Researcher: A phenylalanine sits among the strands of the binding site on PqqD, coenzyme PQQ synthesis protein D from Planctomycetota. How does the minibinder meet it?

The target is: MLIIRLMVEHMRIILDNKNKVPYRNENKCFWRKVGGDTVLFSEDGQWLHQLNDVGSEIWNMCNGVFTVREIAEKLCNEYQVDANAACFDVLCFLEDLSVKNLIVYK

The starting binder is: MSRNRKGDKPLQTYPLNFKNFDEIFDFFESGGYYGEEAVDLSYFLLEYFLANYPEKERKKIFKEFRKKAKEYLKEKEKQ

Predicted structure:
């Protein structure tokens, strides 16, 4: 089995998330908005996660209402960036949050 | 510039590893949070981790923390 084929399948799985609805896993962390940032503390007290202004906007939209695609569309409108690039960046960011148990998908 | 952090990535993760009140303000400053922001985050963190402490111990800890926070904020007003 080629390593490249496994990498393509992983990317396909991530891209499939664009129609899913992310929401904050609030029983696994607590957080506070500071200026344009959001500071998350893991519930086990071992980690601090710092979200910049764009990450904070995405975090706020992870409320169980918007699909990943919808979140990306809102960012495209706000920042006037390419829609496919925004969707990919949001997907990667949310995957990073998901592996840290900070969000879940519906 | 205004959030002069290492890289402008949407997510950065750091271990929590401070041992005393002086280290807590330094810890948040290394993440780019100064003055009242550092104090606010420190209160939030301490309130969470001390929630199950006996009330007498909590009052003693927060009394000392408030004293240190006032000194810290006073020094930041001079900068």

Modeller: That is the target's F41, and the binder's helices cover it and the surrounding sheet. Binder residues 10 to 16 also pair, backbone to backbone, with the target's edge from Q46 to N52. All structures and outcomes here are computed rather than measured, with each effect resting on how a structure prediction model rates the interface.

Researcher: In the binder's second helix, F44 lies against the target's F30, W31, R32 and F41. What does F44→N do?

Modeller: Predicted affinity is lower, and the model cannot place the binder with confidence. A small polar amide is probably poor cover for this largely aromatic patch.

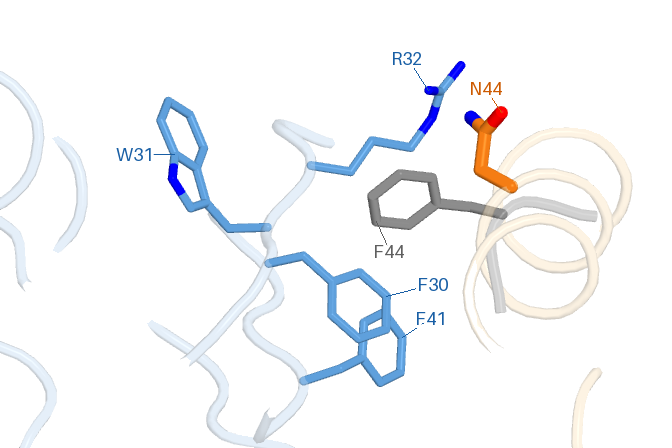
F44→N laid onto the parent's pose, with the old side chain gray, the new one orange, and target F30, W31, R32 and F41 blue. Throughout, dashed lines are the polar contacts of just the one model drawn; the description keeps to bonds found in a majority of the models.

Researcher: One turn along, binder Y48 touches target F30. What about Y48→I?

Modeller: It is predicted to improve binding, so this design becomes the parent. I48 reaches target F41 as well as F30, suggesting that a compact aliphatic group fits better here. Among other shifts, binder L41 gains contact with F41, while binder D40 loses its salt bridge to target R32.

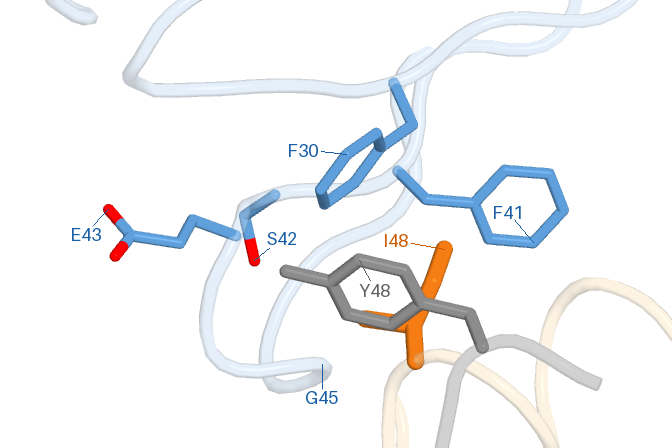
Y48→I beside target F30, F41 and G45.

Researcher: Binder L41, in the same helix, now rests on target V34, V39 and F41. How does L41→K fare?

Modeller: The design is far less likely to bind, by the model, and has no reliable pose. The likely cost is burying a charge among nonpolar side chains.

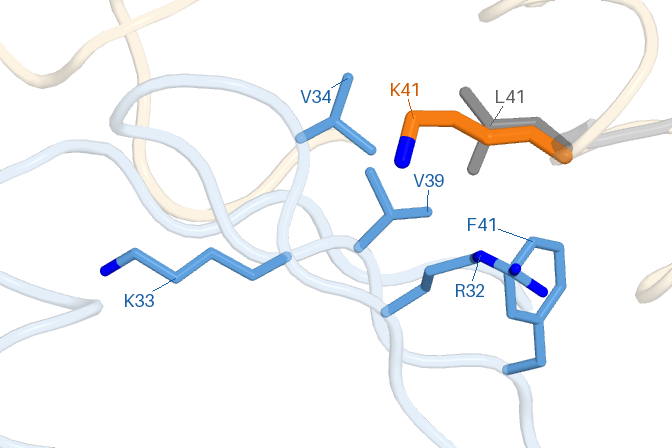
L41→K laid onto the parent's pose, near target V34, V39 and F41.

Researcher: Nearby, binder L45 also contacts target F41. And L45→V?

Modeller: That is predicted to impair binding. Valine still touches F41, so the contacts offer no clear cause. Its shorter reach or weaker preference for helices may matter.

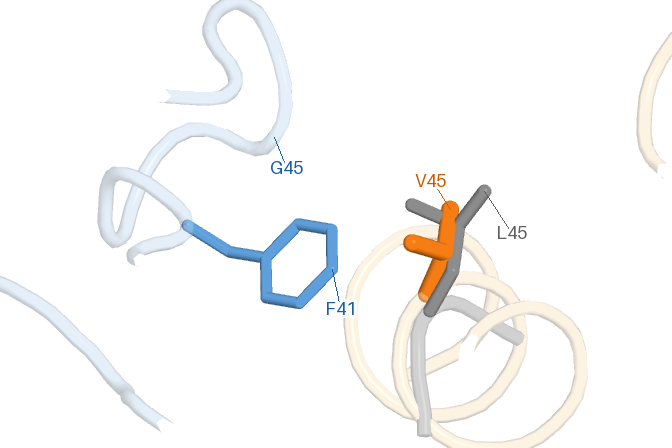
L45→V with target F41 and G45.

Researcher: Y33, in a binder loop, lies over target V34 and V39 and hydrogen-bonds to D37 and Q50. What follows from Y33→T?

Modeller: Predicted affinity is much lower, with no dependable placement of the binder. Threonine has a hydroxyl too, but is probably too short to cover the valines and reach those polar partners.

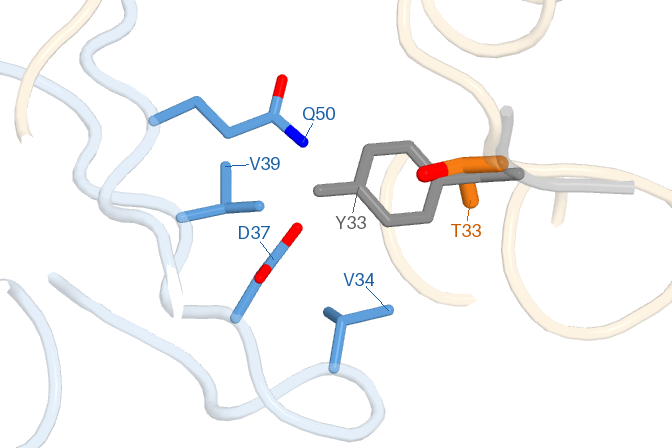
Y33→T with target V34, D37, V39 and Q50.

Researcher: In the binder's first helix, F27 leans on target L48. What happens with F27→V?

Modeller: The mutation is predicted to diminish binding. V27 makes no consistent contact with the target, and binder L41 and I48 lose touch with target F41. Valine seems unable to span the gap that the ring fills.

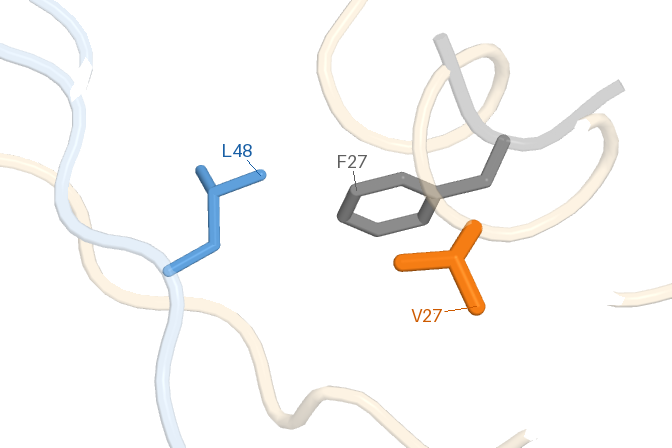
F27→V beside target L48.

Researcher: L11, on the binder's strand, sits among target H49, L51, F93, D96, L97 and K100. What about L11→F?

Modeller: By the model, this design is less likely to bind. Phenylalanine has the same neighbours, so lost contacts do not explain it. The pocket between the target's strand and helix may suit leucine's shape better than a flat ring.

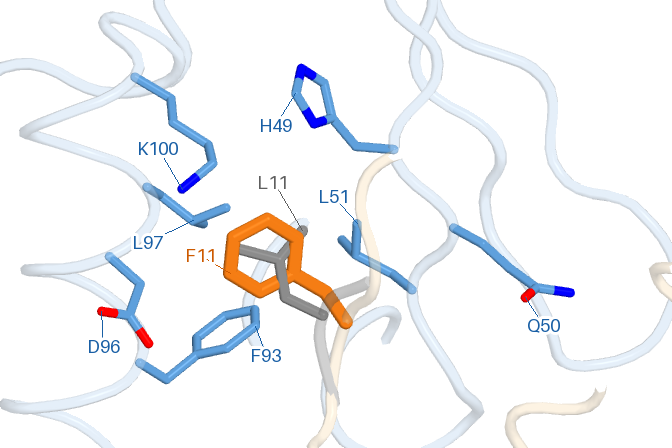
L11→F among target H49, L51, F93, D96, L97 and K100.

Researcher: Back at binder I48, which touches target F30 and F41, what does I48→F give?

Modeller: Much lower predicted affinity, and an uncertain pose. Both tyrosine and phenylalanine trail isoleucine, which suggests that a ring crowds this spot. Why phenylalanine costs so much is unclear.

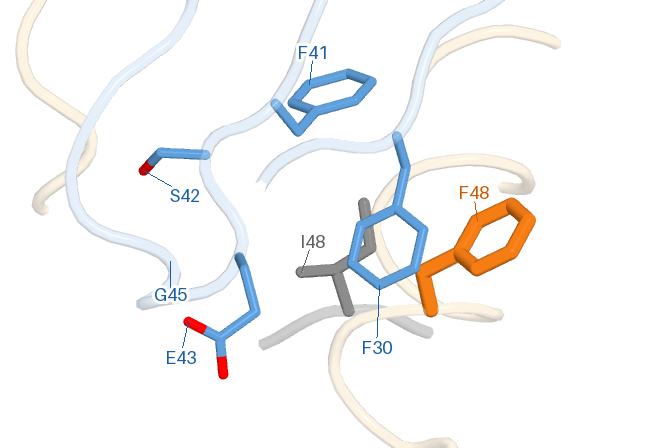
I48→F near target F30, F41 and G45.

Researcher: G31, in the binder's first helix, only grazes target Q50. How does G31→L compare?

Modeller: It is predicted to boost binding greatly, and joins I48 in the new parent. L31 makes a backbone hydrogen bond to Q50, but so does the glycine in the starting design, so that hardly explains the gain. Leucine may steady the helix and add nonpolar surface near target L48.

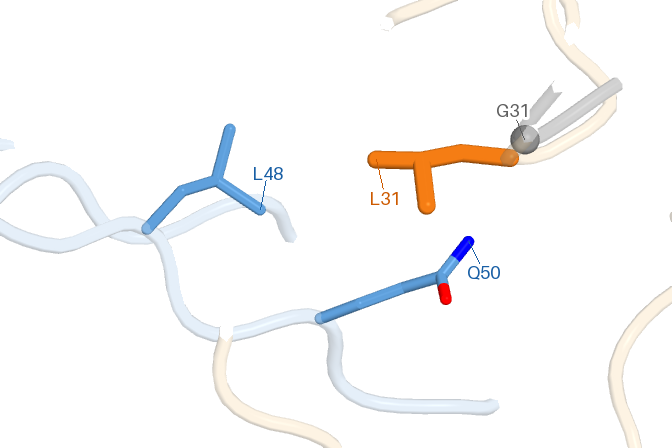
G31→L with target L48 and Q50.

Researcher: Binder L16, in the loop after the strand, contacts target Q46, W47 and L48 and pairs with the Q46 backbone. What about L16→F?

Modeller: The design is much less likely to bind, by the model. The backbone bond survives, and the ring gains target F41 and G45 while giving up its packing against Q46. The extra bulk may strain the fit, despite the new contacts.

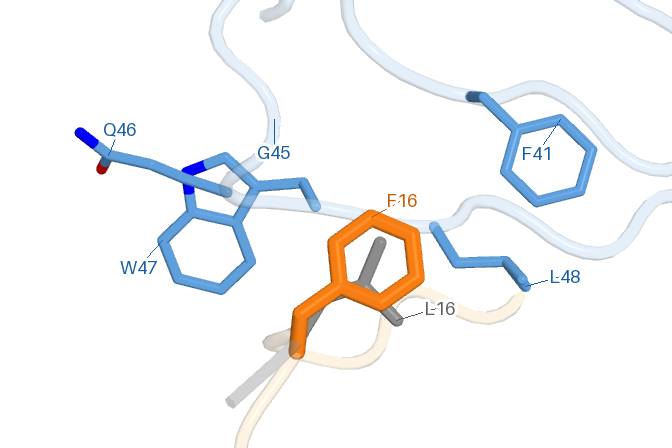
L16→F among target F41, G45, Q46, W47 and L48.

Researcher: Binder L11 occupies the same pocket as before. What does L11→F do in the parent carrying L31?

Modeller: Predicted affinity is again lower. This time the ring loses target H49 and keeps the other neighbours. The agreement across parents supports a preference for leucine's shape.

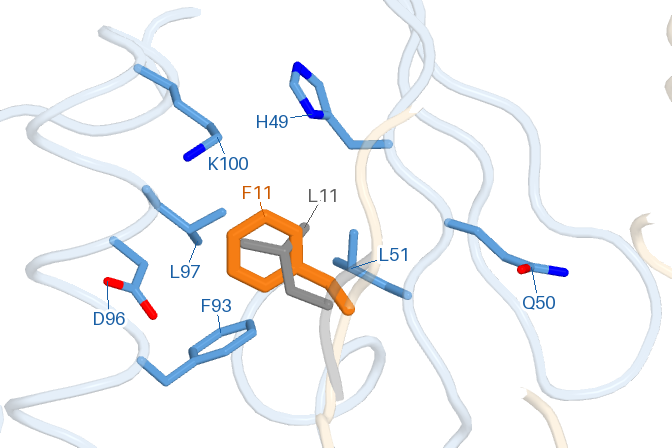
L11→F in the L31 parent, with target H49, L51, F93, D96, L97 and K100.

Researcher: Binder F44 still covers target F30, W31, R32 and F41. And F44→L?

Modeller: Predicted affinity is about the same, and the parent keeps F44. Leucine touches only R32 and F41. Set beside the asparagine design, this suggests that nonpolar character matters more here than the ring itself.

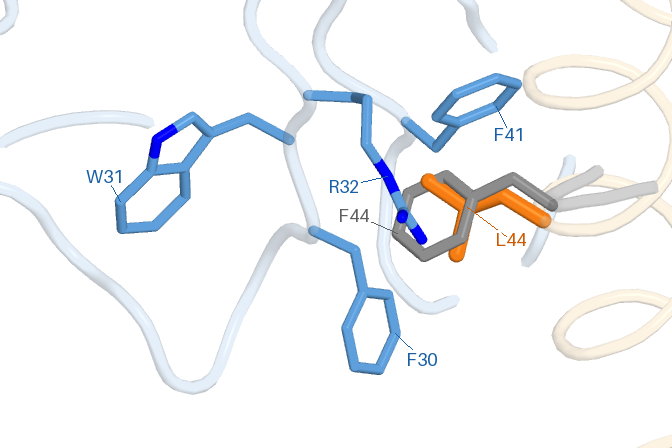
F44→L with target F30, W31, R32 and F41.

Researcher: In this parent, D40 on the binder's second helix forms a salt bridge with target R32. What comes of D40→L?

Modeller: It is predicted to impair binding severely. L40 finds no lasting partner on the target. Replacing an acid with a greasy group near arginine is plausibly costly, but the bridge also disappears in the favorable Y48→I design, so its loss is an incomplete explanation.

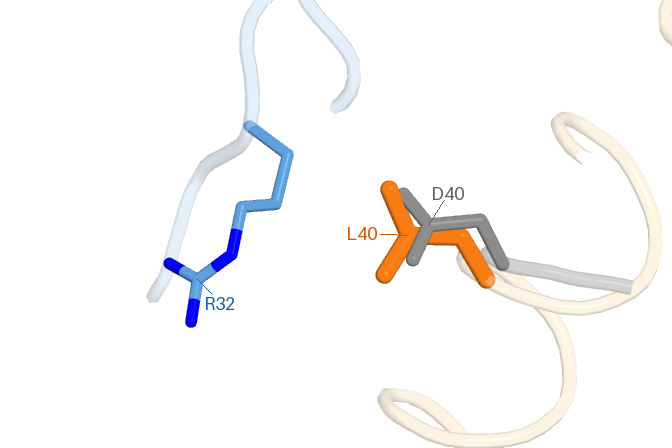
D40→L beside target R32.

Researcher: T13, on the binder's strand, touches target W47, H49 and K100 and hydrogen-bonds to H49. What about T13→R?

Modeller: Predicted affinity is lower. Arginine keeps those neighbours but loses the hydrogen bond. That loss, or a positive charge close to K100, may be responsible.

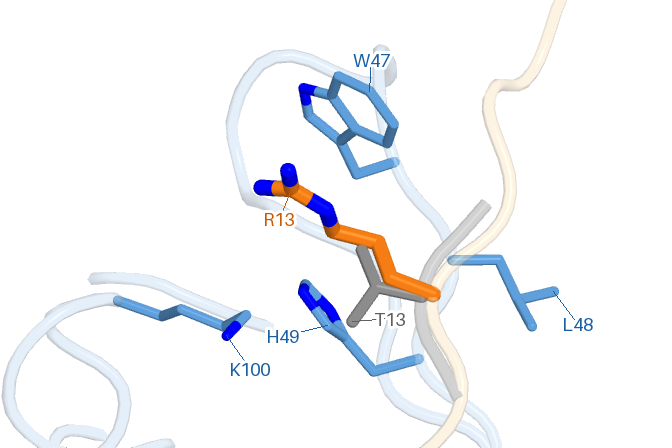
T13→R with target W47, H49 and K100.

Researcher: Binder Y33 still covers target V34 and V39 and bonds to D37 and Q50. How does Y33→M fare?

Modeller: It is predicted to diminish binding sharply. Methionine retains the valine contacts but loses D37 and Q50. Taken with threonine, this implies that the site favors a side chain that both covers the valines and carries a hydroxyl at its far end.

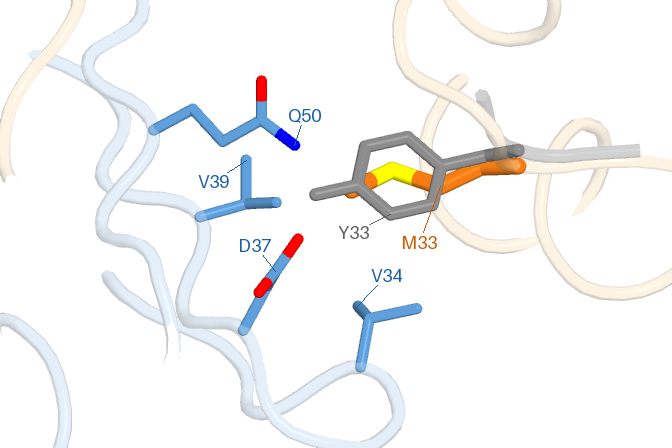
Y33→M with target V34, D37, V39 and Q50.

Researcher: Binder L45 remains against target F41. What does L45→R do?

Modeller: Predicted affinity is higher, and the mutation is kept. R45 still touches F41 and adds a hydrogen bond to the backbone of target G45. Its long hydrocarbon stem probably stands in for leucine while its tip reaches the backbone, which valine could not do. Elsewhere, binder L16 gains contact with target F41, L31 with target L48, and I48 with target G45.

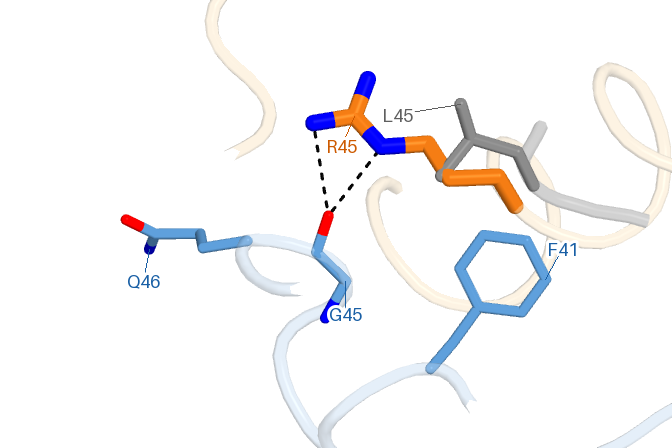
L45→R with target F41, G45 and Q46.

Researcher: Which design is best overall?

Modeller: The one combining Y48→I, G31→L and L45→R. Its predicted affinity is much higher than that of the starting binder, and its interface is modelled with confidence.

Its sequence is: MSRNRKGDKPLQTYPLNFKNFDEIFDFFESLGYYGEEAVDLSYFRLEIFLANYPEKERKKIFKEFRKKAKEYLKEKEKQ

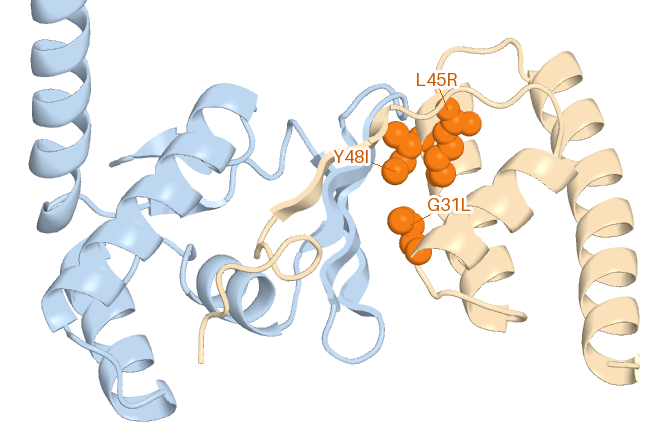
The whole final complex, with the target pale blue, the binder pale orange, and the side chains from Y48→I, G31→L and L45→R as orange spheres.

Researcher: What does this target want from a binder?

Modeller: The predictions favor a strand paired with the target's edge from Q46 to N52. Along that stretch, binder L11 fills the pocket by target F93 and L97, T13 hydrogen-bonds to target H49, and L16 lies by target W47 and L48.

Over the sheet, they favor nonpolar cover: binder F27 and L31 at target L48, and leucine at 41, phenylalanine or leucine at 44 and isoleucine at 48 around target F41. The favored polar groups have partners within reach: binder Y33 with target D37 and Q50, and R45 with the backbone of target G45. Aspartate is preferred to leucine at 40, although its salt bridge is absent from the best design.

By the model, the things to avoid in the binder are phenylalanine at 11, 16 or 48, short valine at 27 or 45, lysine at 41, asparagine at 44, arginine at 13, and side chains at 33 that lack tyrosine's reach or its hydroxyl.